# Residue replacements in a nanobody modelled against an archaeal mRNA interferase

Target, an mRNA interferase from Archaea: MPTKYLKNIKPGEIWIVELSIKINNTVGHETKKTRPCLVIANSPVAKMITEIPLQSNLDTSNLPYTHLIKKSQKNKLKHDSIAVIFQMRSLDRKRFRNFLGVINDKDLIKIKTLLKDFLNL

Starting nanobody (VHH): QVQLQESGGGLVQPGGSLRLSCAASGFTFNTLMMSWVRQAPGEGREWVSSIFDETGRIFYAKSVKGRFTIARDNVKNTLYLLMDSLKSDDTAVYYCAKLHEYDGELVFSWGQGTQVTVSS

The two are predicted to dock like this:
């Protein structure tokens, strides 16, 4: 079920994404980390997706350019999560493992407003 | 792994000034920003100011903008908060915090705090 069944990844979707491999001090021992991420843009020609990581264990939600997203049936987050807007990045679409859910419009509007301000747009 | 130590707190009259220092030591990977956060008695932690590590971009909470100045000295690994025009509302324990990445997650390292008391 290779690329033919990959869902067209759209802005506003939340996906489970494979992030950088963390290598502990043991040589050759690697682990894969996954995290829910909000899709901001899809660049099909480059096969890159711009995303904002969501993190549930950050010890403050009042940092600049962060936004609290409460878990819901629509977004299917396991925990209330913080969108870390200042860590927005583009990743190879192959890192996007599975669809999780969709952010609500209120949260998406707020995140886009913060992102415009962060980028001076 | 990282150690943060605040100093420079004290008692000051309204309208006065104070400079806080935060000495950083130890190693971290992927430092993202340093922040000042304060906590008044019986209240939650309130973000005050941040400086992003790589770009040097600076941000202030609305309650302190124009009165407080964050600065850093990379040679001494020291973060500063210059506080001017102090008000009683600024009374709190002030913490230095370092946001860094550990094991793919964002993590704060916190200092012990320094008390600032503004009283007439």
């Amino acid at each position: 079920m290779p690329t033919k069944y990959l869902k067209n990844i759209k802005p506003g979707e939340i996906w489970i994404v494979e992030l950088s491999i963390k290598i502990n001090n043991t040589v050759g021992h690697e682990t894969k980390k996954t995290r829910p991420c909000l899709v901001i843009a899809n660049s099909p020609v480059a096969k890159m997706i711009t995303e904002i990581p969501l993190q549930s264990n950050l010890d403050t939600s009042n940092l600049p350019y962060t936004h609290l997203i409460k878990k819901s049936q629509k977004n299917k987050l396991k925990h209330d999560s913080i969108a870390v807007i200042f860590q927005m990045r583009s990743l190879d679409r192959k890192r996007f493992r599975n669809f999780l859910g969709v952010i609500n419009d209120k949260d998406l509007i707020k995140i886009k407003t913060l992102l415009k301000d962060f980028l001076n747009l | 792994q990282v150690q943060l130590q605040e100093s420079g707190g004290g008692l000051v009259q309204p309208g006065g000034s104070l400079r806080l220092s935060c000495a950083a030591s130890g190693f971290t990977f992927n430092t993202l920003m340093m922040s000042w956060v304060r906590q008044a008695p019986g209240e939650g932690r309130e973000w005050v100011s941040s400086i992003f590590d790589e770009t040097g971009r600076i941000f202030y909470a609305k309650s302190v903008k124009g009165r407080f100045t964050i600065a850093r000295d990379n040679v001494k690994n020291t973060l500063y908060l210059l506080m001017d025009s102090l008000k009683s509302d600024d009374t709190a324990v002030y913490y230095c915090a370092k946001l860094h990445e550990y094991d793919g997650e964002l993590v704060f390292s916190w200092g012990q705090g320094t008390q600032v008391t503004v009283s007439s």

All structures and outcomes described here were computed, and none was measured. Numbering runs sequentially along each chain and does not follow an antibody scheme.

The site combined a largely hydrophobic surface, including target Leu63, Pro64, Tyr65, Phe86 and Phe118, with a basic patch at Lys33 and Arg35. In the starting model, the nanobody's CDR1 and CDR2 loops lay against the hydrophobic part, while CDR3 stretched from there to the basic patch and target Gln55. Each candidate was compared with the parent sequence, meaning the best design up to that point.

## F52Y and L106V

Pairing F52Y in CDR2 with L106V in CDR3 reduced predicted binding. In the parent, binder Phe52 lay against target Phe86, and binder Leu106 against target Gln55, Val84 and Gln87. The candidate could not be placed reliably, so its contacts offered no explanation. Either the added hydroxyl or the shorter side chain might have spoiled the fit.

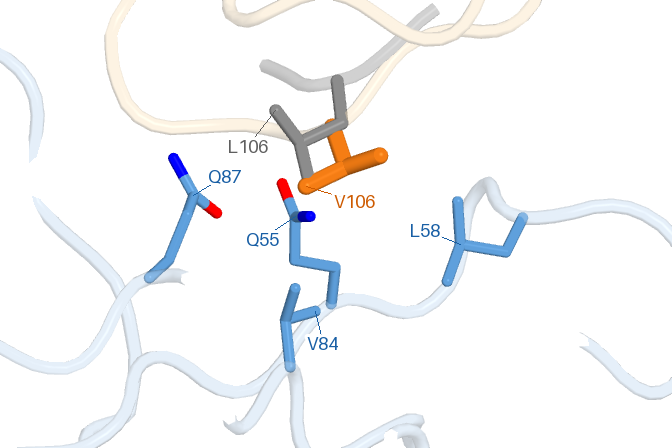
L106V is shown with the old side chain in gray, the new one in orange, and target Gln55, Leu58, Val84 and Gln87 in blue. Here and below, any dashes link polar atoms that lie close in one sampled model; some don't hold up in repeat predictions, and the text doesn't count them.

## M33I

The CDR1 replacement M33I left predicted binding essentially unchanged and was not kept. Methionine had touched target Leu63 and Pro64, whereas isoleucine touched Leu63 and Phe86, apparently an even trade of hydrophobic partners. Binder Asp103 also lost its salt bridge to target Lys33.

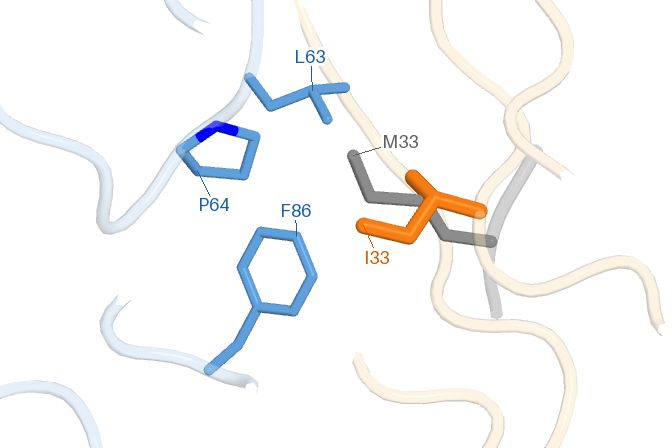
M33I is shown with target Leu63, Pro64 and Phe86.

## G104D and F108Y

The calculation was indifferent to G104D with F108Y, both in CDR3, and the parent sequence stayed. Binder Gly104 had made a backbone hydrogen bond to target Arg35; aspartate instead touched target Leu19 and formed a salt bridge with Arg89, which also paired with binder Glu101. Tyrosine at 108 kept target Leu58 and Leu63 but lost Thr60. Gains and losses may have cancelled.

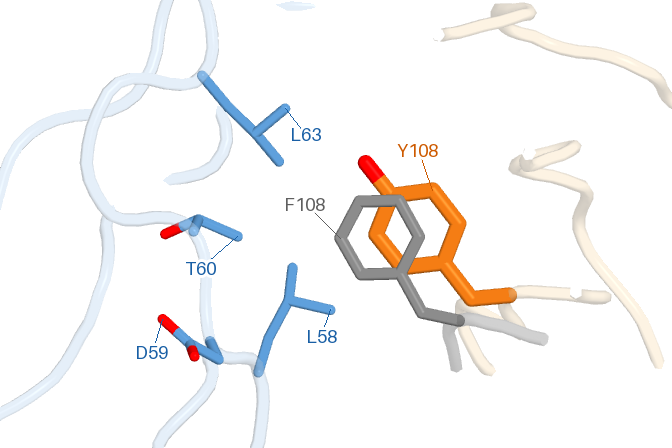
F108Y appears beside target Leu58, Asp59, Thr60 and Leu63.

## R57Y and F59Y

With R57Y and F59Y in CDR2, the modelled interaction got weaker. Binder Arg57 had rested on target Phe118 and hydrogen-bonded to its backbone, while tyrosine there found no lasting partner. The ring at 59 kept target Tyr65 and exchanged Pro64 for Phe118. Losing the arginine's hydrogen bond was a plausible cause, though the replacements were not separated.

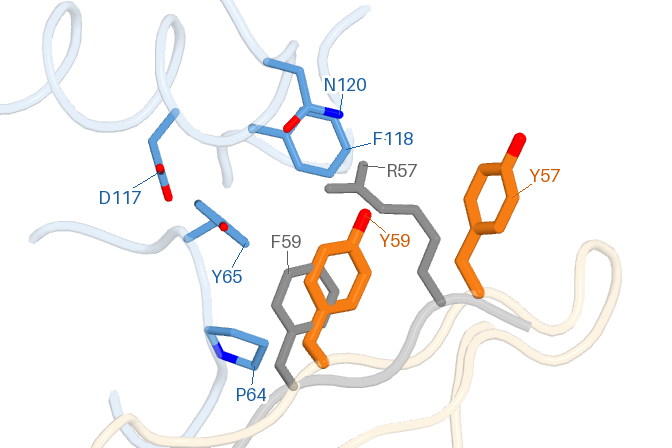
F59Y and R57Y are drawn with target Pro64, Tyr65, Asp117 and Phe118.

## F52L

F52L in CDR2 made no appreciable difference to predicted binding and was not carried forward. Leucine preserved the contact with target Phe86 and also reached Phe118, suggesting that a sufficiently long aliphatic side chain could stand in for the ring.

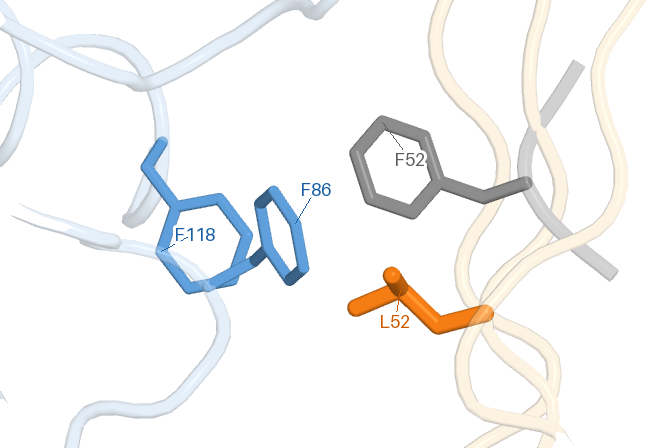
F52L is shown beside target Phe86 and Phe118.

## F29L and E105D

Predicted binding improved with F29L in CDR1 and E105D in CDR3, and this candidate became the parent sequence. Binder Glu105 had formed a salt bridge with target Arg35; the shorter aspartate engaged both Arg35 and Lys33, while binder Asp103 gave up its bridge to that lysine. In CDR2, Phe52 and Arg57 gained contacts with target Tyr65, and the arginine also paired with target Asp117.

Neither residue at binder position 29 touched the target consistently. A better-placed carboxylate was therefore the simpler explanation, although an indirect effect of F29L remained possible.

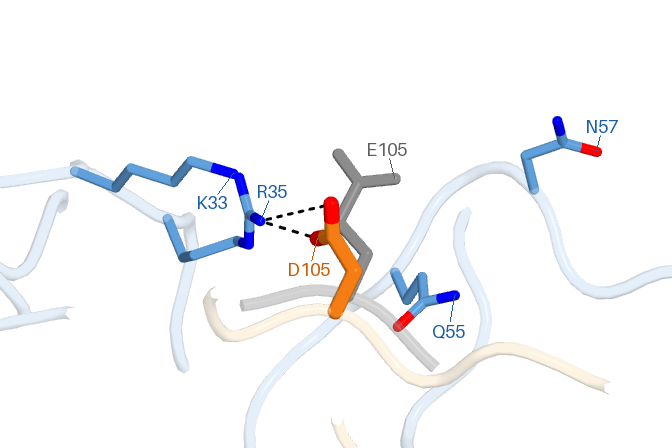
E105D appears with target Lys33, Arg35, Gln55 and Asn57.

## M33G

M33G in CDR1 was disfavored by the calculation. Removing the side chain abolished its packing against target Leu63 and Pro64, and binder Leu106 also came away from target Val84 and Gln87. Since isoleucine had been tolerated, the position seemed to need hydrophobic bulk more than methionine specifically.

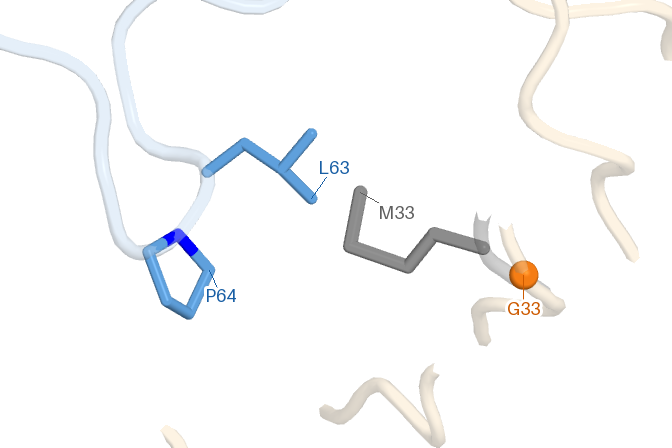
M33G is drawn next to target Leu63 and Pro64.

## S50T, F52Y, R57E and F59I

Combining S50T, F52Y, R57E and F59I in CDR2 greatly reduced predicted binding. The original residues had together covered target Pro64, Tyr65 and Phe86, with binder Arg57 also engaging target Asp117 and the Phe118 backbone. No trustworthy pose emerged for the candidate. Glutamate might have been repelled by Asp117, and F52Y had also featured in the earlier candidate that could not be placed, but neither was tested alone.

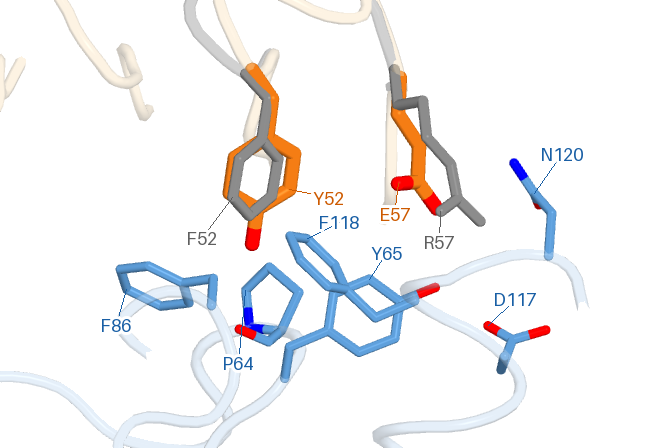
F52Y and R57E are laid onto the parent's pose, with target Pro64, Tyr65, Phe86, Asp117 and Phe118.

## F108L

F108L in CDR3 made the nanobody more likely to bind, by the model, and was adopted. Phenylalanine had contacted target Leu58, Thr60 and Leu63, whereas leucine lay against Asp59. Elsewhere, binder Met33 reached target Phe86, binder Phe52 reached target Phe118, and binder Leu99 reached target Leu63, although the recently gained CDR2 contacts with target Tyr65 and Asp117 disappeared. The smaller side chain may have let its neighbors settle onto the hydrophobic surface.

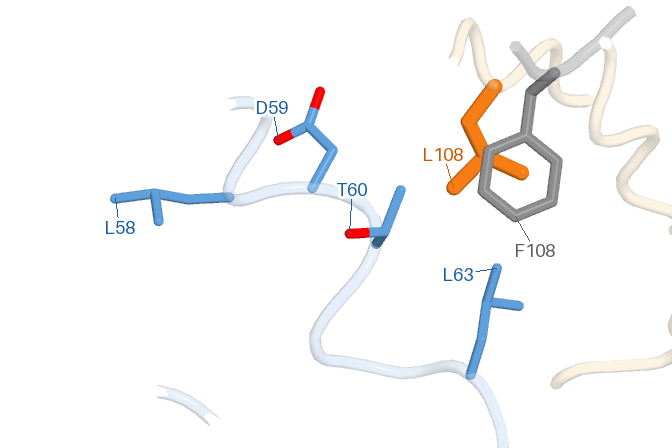
F108L is shown among target Leu58, Asp59, Thr60 and Leu63.

## F52V

The modelled interaction weakened with F52V in CDR2. Phenylalanine had spanned target Phe86 and Phe118, and valine held on to neither. Given that leucine had reached both, the short, beta-branched valine probably lacked the necessary reach.

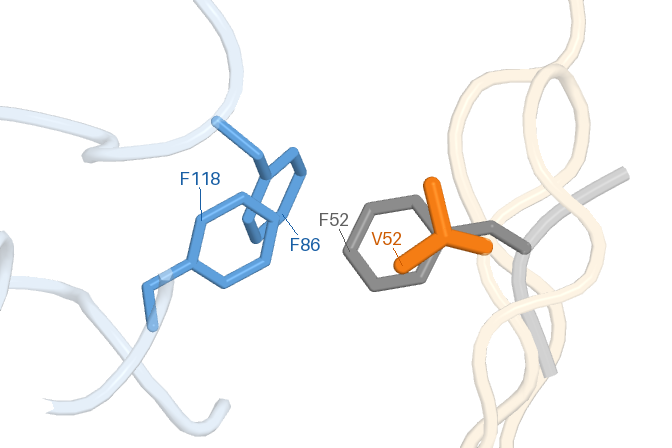
F52V appears with target Phe86 and Phe118.

## L29I, F52I, D105P and L108F

The calculation strongly disfavored L29I, F52I, D105P and L108F, a set spanning all three CDRs. The pose moved, and the isoleucines lost their predecessors' partners: target Asn25 for position 29, and Phe86 and Phe118 for position 52. Proline at 105, lacking a charge, only grazed target Arg35 where aspartate had made a salt bridge. Phenylalanine at 108 left target Asp59 for Thr60 and Leu63. Both packing and charge pairing suffered, so no single replacement could be blamed.

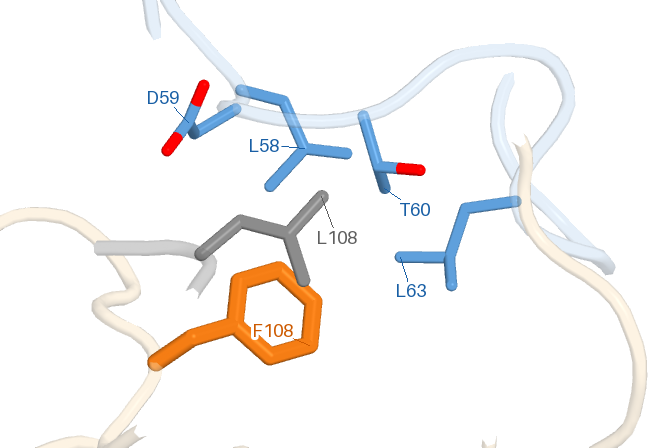
L108F is drawn with target Leu58, Asp59, Thr60 and Leu63.

## D103I

Predicted binding held steady with D103I in CDR3, and the parent sequence was retained. Both residues hydrogen-bonded to target Lys33 through their own backbone, which probably explained why such different side chains were interchangeable here.

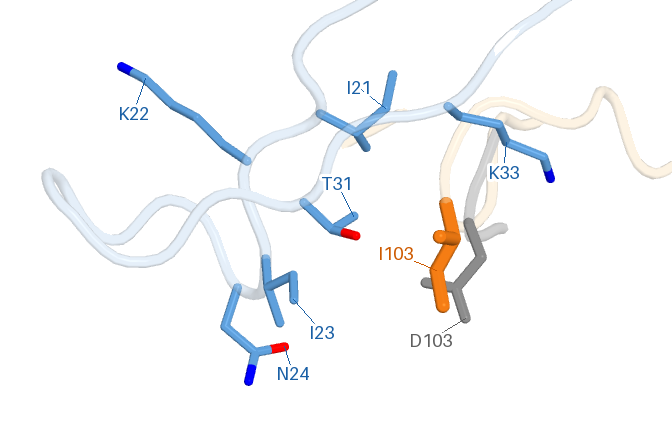
D103I is shown near target Ile21, Lys22, Asn24 and Lys33.

## L32I and G104I

A candidate carrying L32I in CDR1 and G104I in CDR3 was less likely to bind, by the model. Binder position 32 lost a marginal contact with target Gln87. Isoleucine at 104 exchanged glycine's backbone hydrogen bond to target Arg35 for packing against Leu19, Lys33 and Arg35, and binder Asp103 and Leu106 gained polar contacts. These mostly added contacts did not explain the result.

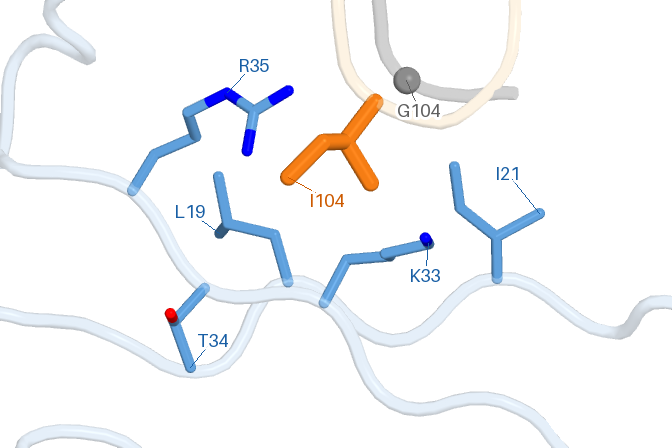
G104I appears beside target Leu19, Ile21, Lys33 and Arg35.

## L29S, E54D, G104I and V107K

The modelled interaction grew stronger with L29S in CDR1, E54D in CDR2, and G104I and V107K in CDR3, and all four entered the parent sequence. In place of glycine's hydrogen bond to target Arg35, binder Ile104 leaned on target Leu19 and Arg35 and made backbone hydrogen bonds to Gln55 and Gln87. Binder Glu101 picked up target Gln87 and Arg89, and binder Leu32 met target Phe86.

The other new residues had no persistent target contacts, and position 29 lost target Asn25. Because G104I had just appeared in a disfavored candidate from the same parent, the accompanying replacements evidently mattered, perhaps through loop shape.

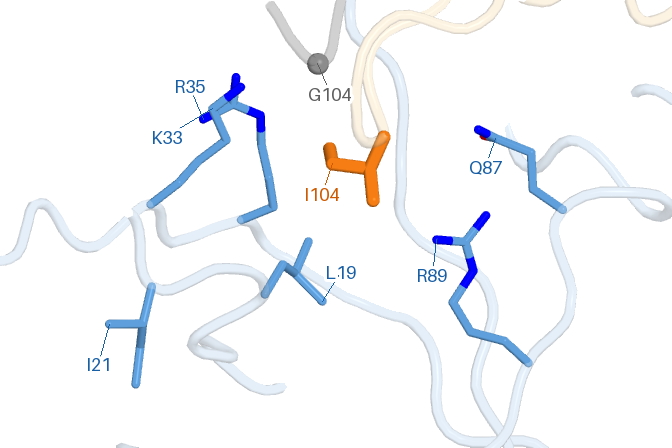
G104I is drawn with target Leu19, Arg35, Gln87 and Arg89.

## M33L, S50T, R57P and L99F

Predicted binding fell sharply with M33L in CDR1, S50T and R57P in CDR2, and L99F in CDR3. Binder Leu33 lost target Pro64, although binder Thr50 now sat more firmly against it. Proline at 57 lost the hydrogen bond to the target Phe118 backbone, and binder Phe52 also parted from that residue. Phenylalanine at 99 kept target Leu63 but lost Phe86. The cost may have accumulated across the hydrophobic surface.

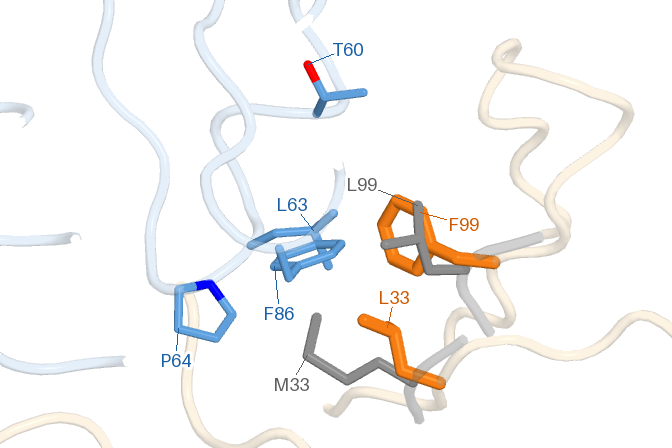
M33L and L99F are shown with target Thr60, Leu63, Pro64 and Phe86.

## M33V and I104S

M33V in CDR1 with I104S in CDR3 made the modelled interaction much weaker. Valine retained target Phe86 but not Leu63 or Pro64. Serine merely brushed target Leu19 and Ser20, without the isoleucine's packing or backbone hydrogen bonds, and binder Leu32 also left target Phe86. Both replacements removed hydrophobic bulk, and either or both could have been responsible.

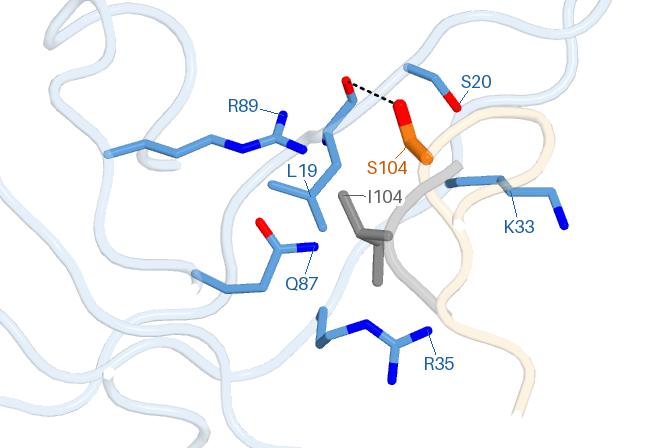
I104S appears with target Leu19, Ser20, Arg35 and Gln87.

## The final design and what the target wants

The best design overall carried F29S (by way of leucine), E54D, G104I, E105D, V107K and F108L: QVQLQESGGGLVQPGGSLRLSCAASGFTSNTLMMSWVRQAPGEGREWVSSIFDDTGRIFYAKSVKGRFTIARDNVKNTLYLLMDSLKSDDTAVYYCAKLHEYDIDLKLSWGQGTQVTVSS

Its predicted binding was greatly improved over the start, although the modelled interface was only moderately confident.

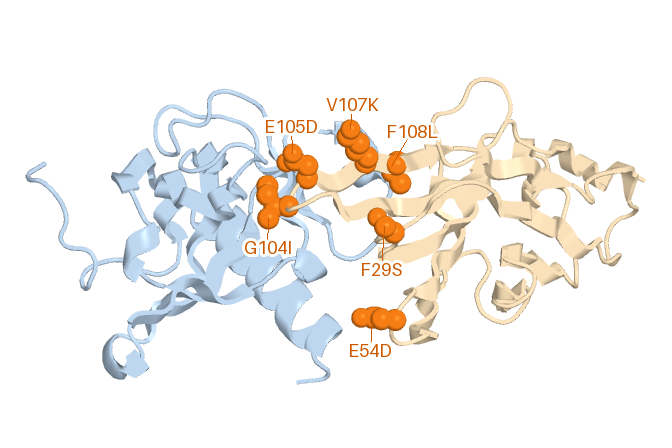
The whole final complex is shown with the target in pale blue, the binder in pale orange, and side chains that differ from the start as orange spheres.

The predictions favored nonpolar side chains with enough reach to cover target Leu63, Pro64, Phe86 and Phe118. In the binder, that meant methionine or isoleucine at 33 and phenylalanine or leucine at 52, supported by Leu32, Trp47 and Leu99. Larger was not always better: leucine, which finally rested on target Leu63, was preferred to phenylalanine at 108. Every candidate that replaced binder Arg57, the partner of the target Phe118 backbone, was disfavored, though all carried other changes.

Around the basic patch, the favored CDR3 offered Asp105 to target Lys33 and Arg35, and Glu101 to target Arg89. Binder Ile104 and Leu106 combined aliphatic packing with backbone hydrogen bonds to target Gln55, while position 103 tolerated losing its charge in an earlier parent. The choices at 104 and 105 were supported only in combination with other replacements.

The calculations argued most directly against glycine at binder position 33 and valine at 52. With less certainty, they also argued against tyrosine or isoleucine at 52, proline at 57 or 105, and shortening Ile104 or Leu106.